# A nanobody against a recombinase domain: questions on one interface

At the end of a helix on this target, a lysine holds out a positive charge, and several parts of the binder gather around it. The target is a recombinase domain-containing protein from Enterobacterales, possibly one domain of a longer chain. The binder is a nanobody of 120 residues.

Target sequence: MYGKLRNSKTAIFDEKVKPVFEELIEYGFGYSALANALNTKGIPTRWGQHWTIDSVRQTLKRLDLKTL
Starting nanobody, the first template: QVQLQESGGGLVQPGGSLRLSCAASGSISSRVTRGWYRQDPGKGRELVALIFAGGTTFYAGSVKGRFTISRDNAKNTVYLEMSSLKPEDTAVYYCNADTLDKNKPFEDFWGQGTQVTVSS

Modelled complex:
Amino acid sequence: MYGKLRNSKTAIFDEKVKPVFEELIEYGFGYSALANALNTKGIPTRWGQHWTIDSVRQTLKRLDLKTL
Amino acid sequence: QVQLQESGGGLVQPGGSLRLSCAASGSISSRVTRGWYRQDPGKGRELVALIFAGGTTFYAGSVKGRFTISRDNAKNTVYLEMSSLKPEDTAVYYCNADTLDKNKPFEDFWGQGTQVTVSS
């Protein structure tokens, strides 16, 4: 059980973006459409970068989400 | 045709508060994201806050905890409550309404902007 249980930059970011990902997935967005939507709205990755298909895929895995 | 009109900008001292409003005229679809962006002269437009059709909000890190986006669907109006204002918040603030569509070109609407100046 003992390990990294503290909030981190990644955990704080994930908490904020998970509802955004969930809503877009409900609209039928896949990896490419998710990256495009987030970039167009100006929502950066947790590192301040543009979204790529890879960073979307990695984030979905962390959030335990799948596209439809 | 959708038109967006901002109001509530002005001059305020550091630490002060302002409330921006963005009224929309015309029909806006149910799958619309409403938002606020700001721009300094000679720079690109920066996201400040979003509210998604389902009620999810998102804030830029620089304003989190100080700004709150909300909406009144009956009035077709979105608000930005700004508190603890800093000189760095000085900008023209634009409201935005954006249709979410995975398969078509971005279709969005912008207001004309309202100036917020935070200065002693």

Residues are numbered sequentially along each chain shown. The structures and the effects described here are all computed, plausible but untested by experiment.

The lysine is the target's K41. In the starting model, the binder's D98, in CDR3, forms a salt bridge with it, while T33 and F52 lie against it. Close by, the target offers a greasy surface (V17, V20, L24, I43), two aromatic residues (Y27, F29) and two acids (E23, E26). Each round mutates the template. A variant predicted to bind more strongly becomes the new template; any other is set aside.

1. What do G54F in CDR2 and D98R in CDR3, made together, do to the binder's affinity for the target? They are predicted to lower it. In the template, G54 makes a backbone hydrogen bond to the target's E23, and D98 pairs with K41. The variant has no reliable modelled pose, so its new contacts are unknown. R98 would set positive charge facing positive K41, a likely problem, but the two mutations can't be separated.

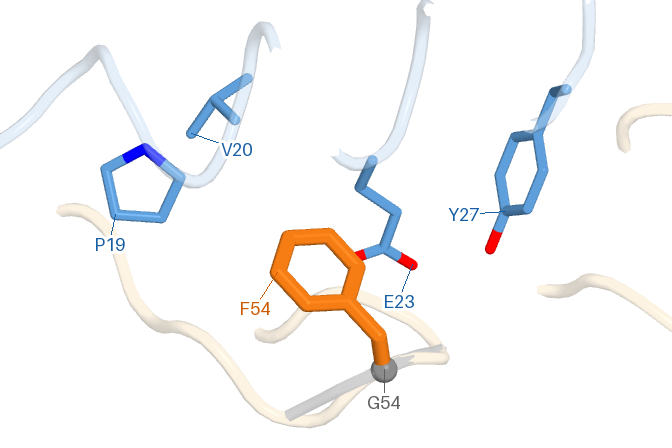
Close-up of G54F laid onto the earlier design's pose, with the old side chain gray, the new one orange, and the target's P19, V20, E23 and Y27 blue. These views use one predicted model apiece and draw its polar contacts as dashes; the text follows the consensus of the predictions, so the two can differ.

2. Is the variant with F58L and Y59F, both in CDR2, a stronger or weaker binder than the template? Much weaker, by prediction. F58 lies against the target's V17 and I43, whereas Y59 only just reaches K16. Again the model gives no dependable pose. Leucine lacks the broad aromatic ring of phenylalanine, which may matter on this greasy surface, but this round can't say which mutation does the harm.

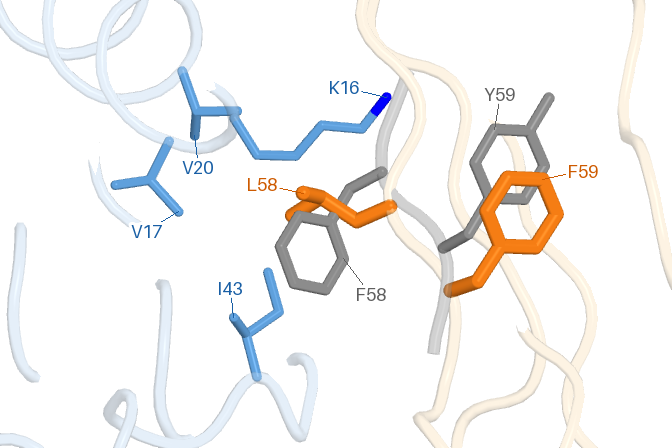
Close-up of F58L and Y59F, with the target's K16, V17, V20 and I43.

3. Does A53G weaken or strengthen binding to the target? It weakens it, the model predicts. A53, in CDR2, makes a backbone hydrogen bond to the target's E23. Glycine still has a backbone, so that bond isn't ruled out, but the variant's pose is too uncertain to check. Glycine is also more flexible than alanine, and a looser loop is one possible reason for the loss.

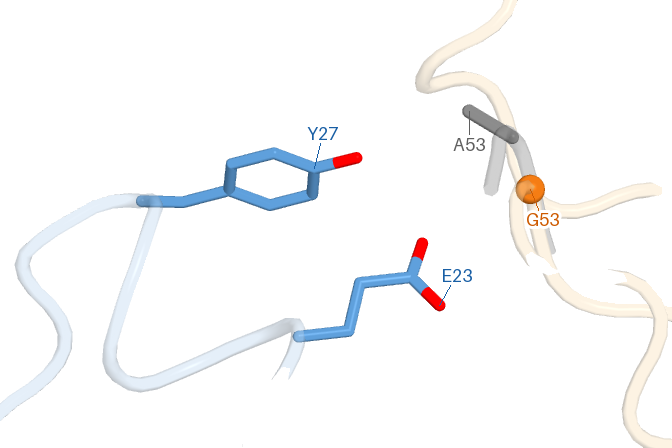
Close-up of A53G, with the target's E23 and Y27.

4. What does L100E, in CDR3, do to the binder's affinity for the target? It lowers it, according to the model. L100 rests on the target's L24 and Y27. In the variant the binder is placed differently, and E100 lies against the target's W47 instead. A charged glutamate is probably a poor match for the greasy spot that leucine occupied.

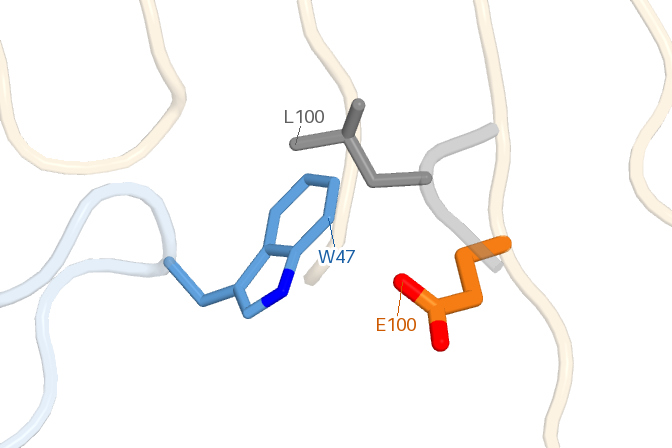
Close-up of L100E, with the old binder laid onto the new pose and the target's W47 shown.

5. Is the variant with F58L alone a stronger or weaker binder than the template? Weaker, and by a large predicted margin. This is half of round 2 on its own, so losing the phenylalanine that covers the target's V17 and I43 is enough for a large drop. What Y59F adds stays unknown. The variant has no trustworthy pose, but the smaller, ringless leucine probably covers this surface less well.

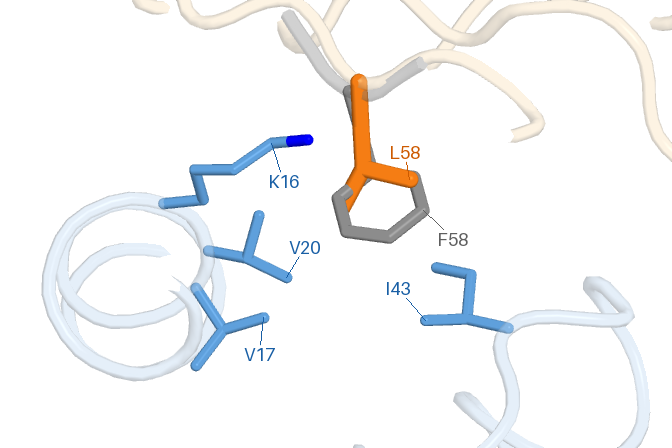
Close-up of F58L, with the target's K16, V17, V20 and I43.

6. Does the pair F52K and D98P weaken or strengthen binding to the target? It weakens it greatly, by prediction. F52, in CDR2, touches the target's V20, E23 and K41, and D98 holds its salt bridge with K41. Proline has no charge to offer K41, and K52 would bring a second positive charge near it. Either could hurt; with no confident model of the variant, the blame can't be divided.

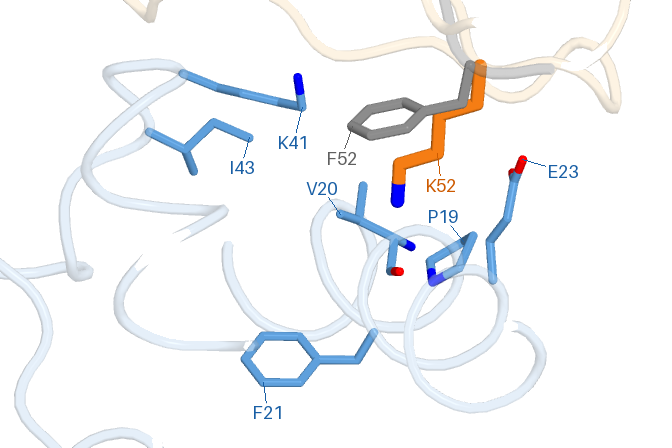
Close-up of F52K laid onto the earlier design's pose, with the target's P19, V20, F21, E23, K41 and I43.

7. What does F58Y do to the binder's affinity for the target? It is predicted to raise it, and the variant becomes the template. Y58 still lies against the target's I43 and now also meets K16 and V20, though the contact with V17 goes. Nearby, T56 gains a hydrogen bond to E23. Tyrosine keeps the aromatic ring that leucine lacks and adds a polar hydroxyl, which probably suits a surface that is part greasy, part charged.

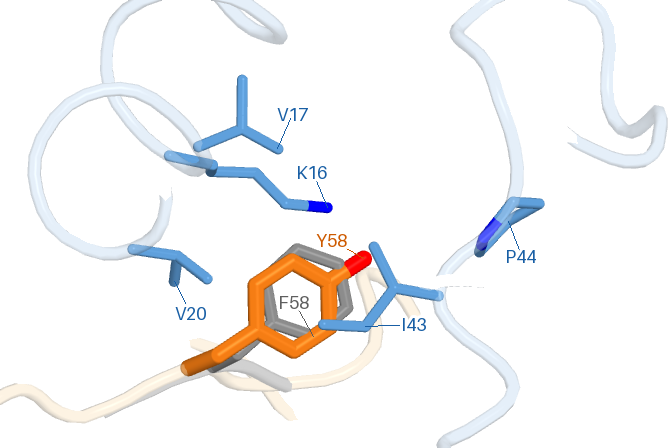
Close-up of F58Y, with the target's K16, V17, V20, I43 and P44.

8. Is the variant with G55I in CDR2 and L100Y in CDR3 a stronger or weaker binder than the template? Much weaker, the model expects. G55 hardly meets the target's E23, and I55 has no lasting contact. L100, which in this template touches F29 and K41, gives way to a tyrosine that lies against E23, L24 and Y27 and hydrogen-bonds to E23. Those contacts look good, so they don't explain the loss, and neither mutation is tested alone.

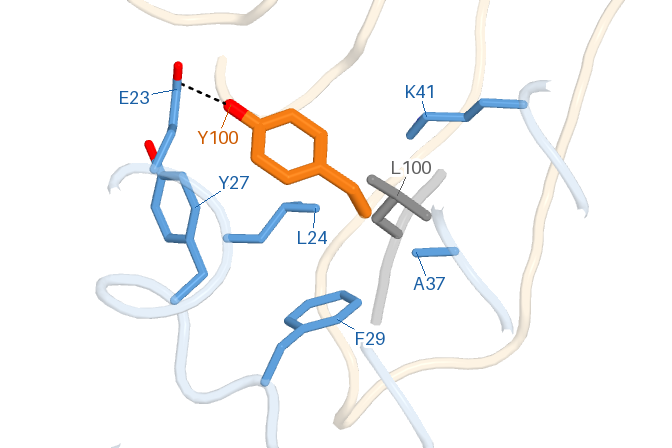
Close-up of L100Y, with the target's E23, L24, Y27, F29, A37 and K41.

9. Does the pair T33L in CDR1 and G54R in CDR2 weaken or strengthen binding to the target? It strengthens it, by prediction, and both mutations pass into the template. L33 keeps T33's contact with the target's K41. R54 keeps the backbone hydrogen bond to E23, though not the one to Y27, and forms a salt bridge with E26. N96 gains a hydrogen bond to K41, while L50 and F52 lose touch with that lysine. Positive arginine near two acids is a sensible match, but the gain belongs to the pair.

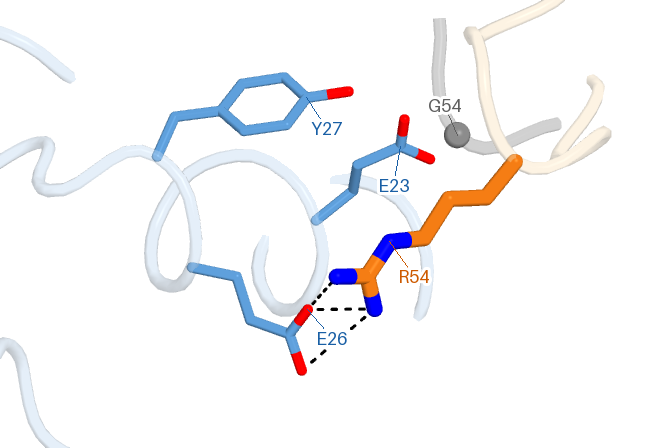
Close-up of G54R, with the target's E23, E26 and Y27.

10. What do R31V in CDR1 and D98L in CDR3 do to the binder's affinity for the target? They lower it greatly, the model predicts. R31 lies against the target's Y27; V31 has no steady contact, though its neighbor V32 picks up Y27. L98 is left with only a faint contact to K41, and the backbone bonds from A53 and R54 to E23 disappear. Leucine can't answer K41's charge, a likely part of the loss, but the mutations come as a pair.

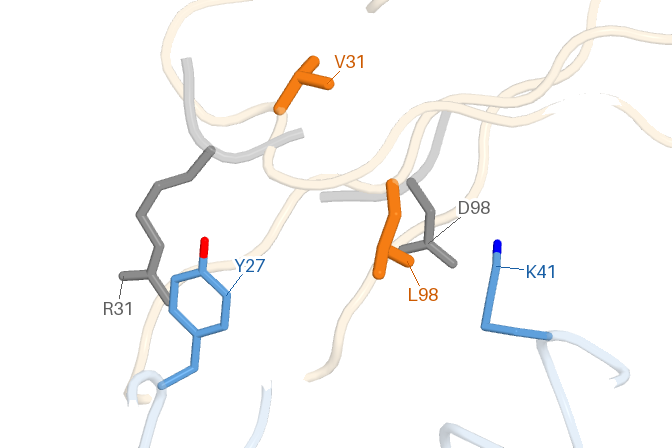
Close-up of D98L and R31V, with the target's Y27 and K41.

11. Is the variant with R31Q and D98E a stronger or weaker binder than the template? Much weaker, again by prediction. Q31 scarcely meets the target's Y27, but E98 keeps the salt bridge with K41, and L50, T56 and Y58 even gain contacts. Glutamate is longer than aspartate, so the same charge may fit less comfortably. The contacts don't settle it, and the mutations aren't separated.

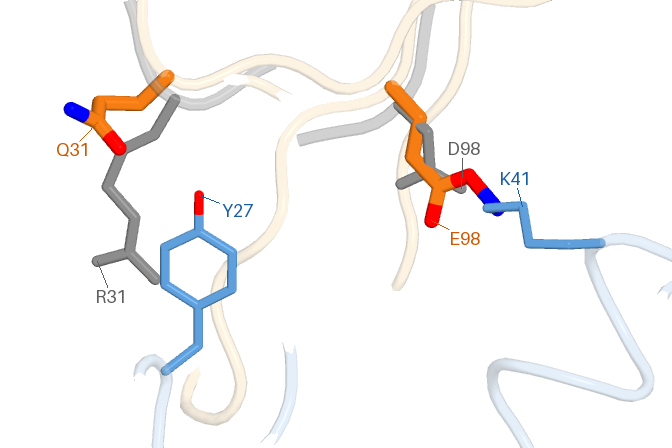
Close-up of D98E and R31Q, with the target's Y27 and K41.

12. Does K102W, in CDR3, weaken or strengthen binding to the target? The model predicts that it weakens it. K102 rests on the target's G28 and F29, and so does W102; T56 even gains a contact with V20. Nothing in these contacts explains the loss. All that can be said is that a large aromatic side chain is no improvement here, even beside F29.

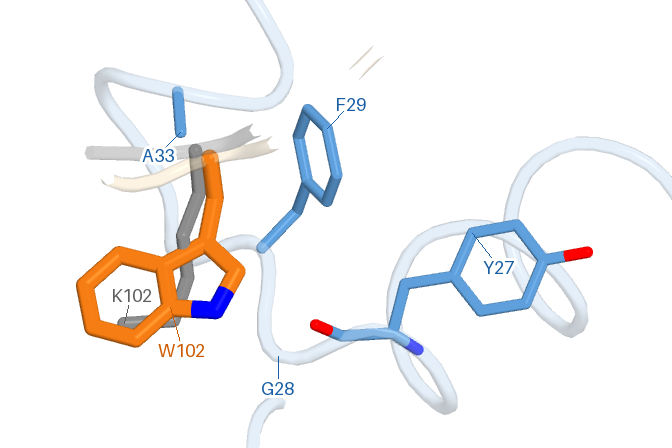
Close-up of K102W, with the target's Y27, G28, F29 and A33.

13. What do A53K in CDR2 and D98L in CDR3 do to the binder's affinity for the target? They are expected to lower it greatly. K53 keeps the backbone hydrogen bond to the target's E23 and adds one to Y27. L98 lies against T40 and K41, but the salt bridge is gone, and L47 loses G42. The missing charge opposite K41 is the likelier weakness, though this pair alone can't prove it.

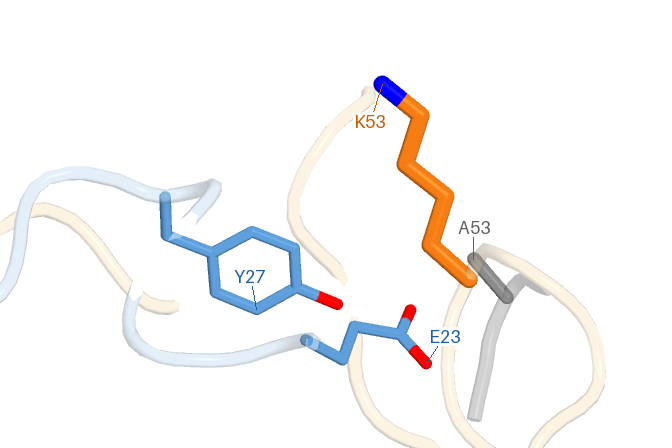
Close-up of A53K, with the target's E23 and Y27.

14. Is the N96R variant a stronger or weaker binder than the template? Weaker by a wide margin, the model predicts. N96, in CDR3, hydrogen-bonds to the target's K41. R96 instead bonds to the backbone of T40, and F106 loses its contact with T40. This mutation stands alone, so the drop is its own. Arginine's positive charge near that of K41 is a probable reason.

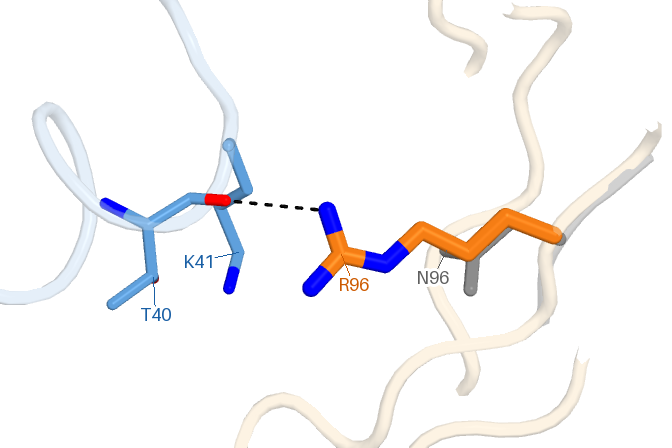
Close-up of N96R, with the target's T40 and K41.

15. Does the pair A53K in CDR2 and D101L in CDR3 weaken or strengthen binding to the target? It is predicted to strengthen it, and the variant becomes the template. K53 keeps the backbone hydrogen bond to the target's E23 and now lies against Y27. Position 101 is only marginally near F29 before and after. T56 and Y58 gain V20, and F106 gains F29. The longer lysine probably helps by covering Y27, but D101L may contribute too.

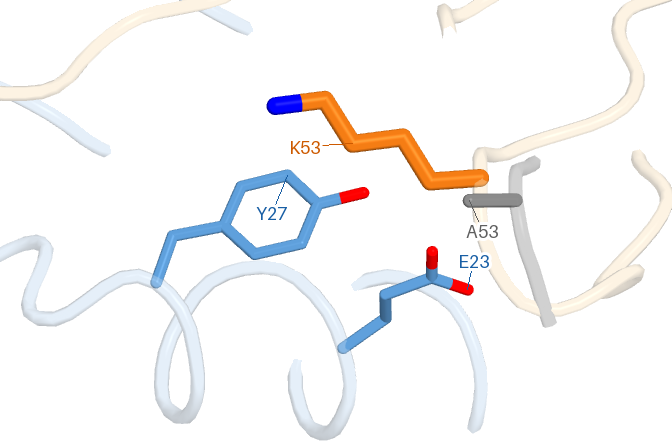
Close-up of A53K, with the target's E23 and Y27.

16. What does V32I, in CDR1, do to the binder's affinity for the target? Nothing meaningful; predicted affinity holds about steady, and the template stays as it is. Neither V32 nor I32 has a steady contact with the target. Swapping one greasy side chain for a slightly larger one, away from the contact surface, would be expected to change little.

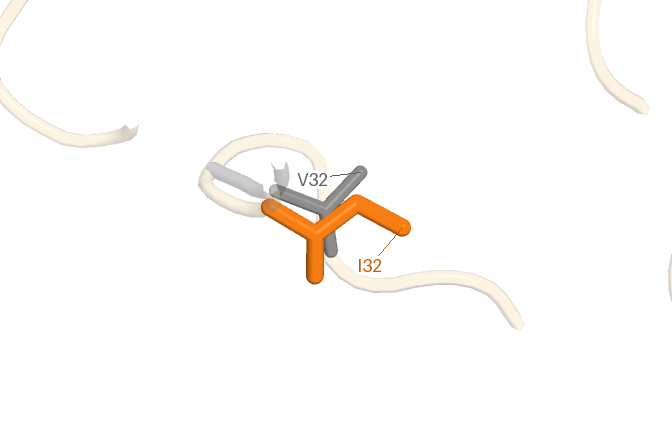
Close-up of V32I, with no target residue close enough to be drawn.

17. Is the variant with L33W in CDR1 and N96Q in CDR3 a stronger or weaker binder than the template? Much weaker, by prediction. W33 touches the target's V20, L24 and K41 and hydrogen-bonds to E23, and Q96 keeps the bond to K41. Yet the binder shifts: F52 loses E23, and T56 loses both V20 and its bond to E23. The bulk of tryptophan may force that shift, but the pair leaves this open.

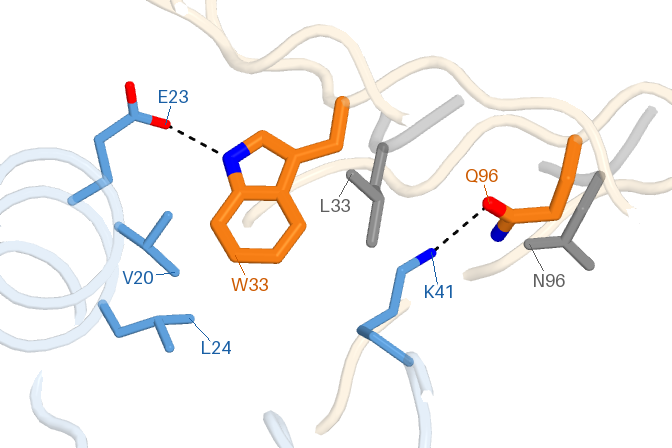
Close-up of L33W and N96Q, with the target's V20, E23, L24 and K41.

18. Does the pair F52V in CDR2 and F106M in CDR3 weaken or strengthen binding to the target? It weakens it greatly, the model predicts. F52 covers the target's V20, E23 and L24, and F106 covers F29, A37 and T40. Both replacements are greasy but lack an aromatic ring, which may be what is missed. The variant has no reliable pose, and the two losses can't be told apart.

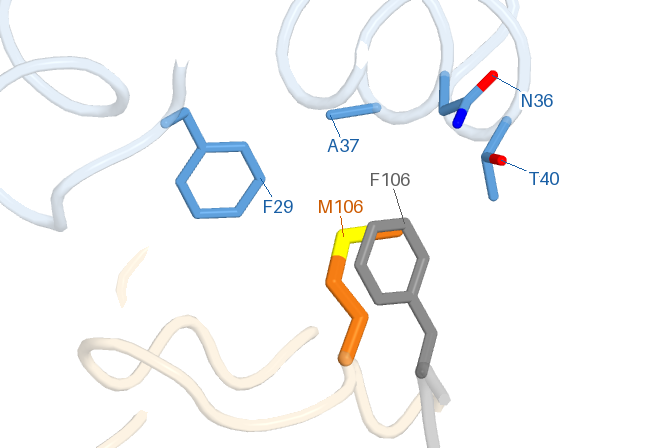
Close-up of F106M, with the target's F29, N36, A37 and T40.

19. What do L50F and F52H, both in CDR2, do to the binder's affinity for the target? They are predicted to lower it, by a large margin. L50 lies against the target's I43, and F52 against V20, E23 and L24. Histidine is more polar than phenylalanine and probably suits V20 and L24 less well. L50F may also do harm; without a dependable pose, the round can't tell.

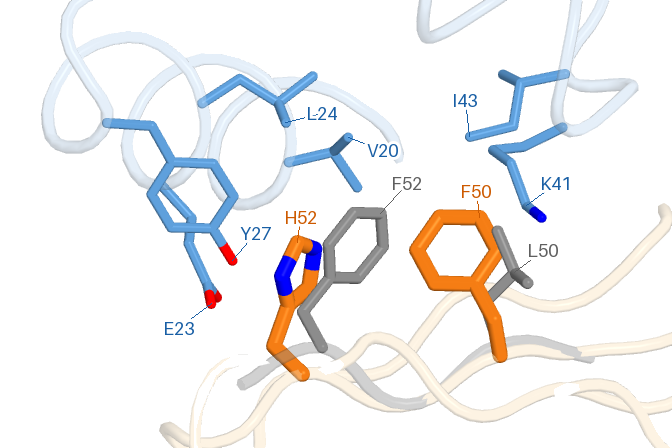
Close-up of F52H and L50F laid onto the earlier design's pose, with the target's V20, E23, L24, Y27, K41 and I43.

The best design overall is the template set in round 15. It carries T33L, A53K, G54R, F58Y and D101L, and is predicted to bind far more strongly than the starting nanobody.

Final design: QVQLQESGGGLVQPGGSLRLSCAASGSISSRVLRGWYRQDPGKGRELVALIFKRGTTYYAGSVKGRFTISRDNAKNTVYLEMSSLKPEDTAVYYCNADTLLKNKPFEDFWGQGTQVTVSS

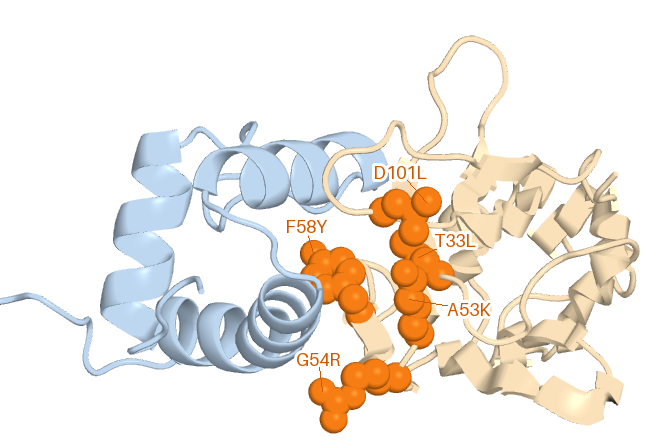
The whole final complex, with the target pale blue, the binder pale orange, and the side chains that differ from the start as orange spheres.

What does this target want from a binder? The predictions favor an aromatic residue at position 58, against K16, V20 and I43: tyrosine beats phenylalanine, and leucine alone costs a great deal. They also favor keeping F52 over V20 and L24, and F106 by F29 and T40, though their replacements were only tried in pairs.

Around K41, the predictions favor a negative charge at 98 and a small, neutral asparagine at 96. Every change to D98 loses, even to glutamate, but always alongside another mutation. N96R loses by itself, so added positive charge there is best avoided.

Near E23 and E26, positive side chains look welcome at 53 and 54, on the evidence of winning pairs; glycine at 53 is worse. Leucine suits position 33, and also position 100, where glutamate alone is harmful. K102 is better left in place than replaced by tryptophan, and position 32 hardly matters. Finally, extra contacts are no guarantee: L100Y and L33W both gain them within pairs predicted to bind much more weakly.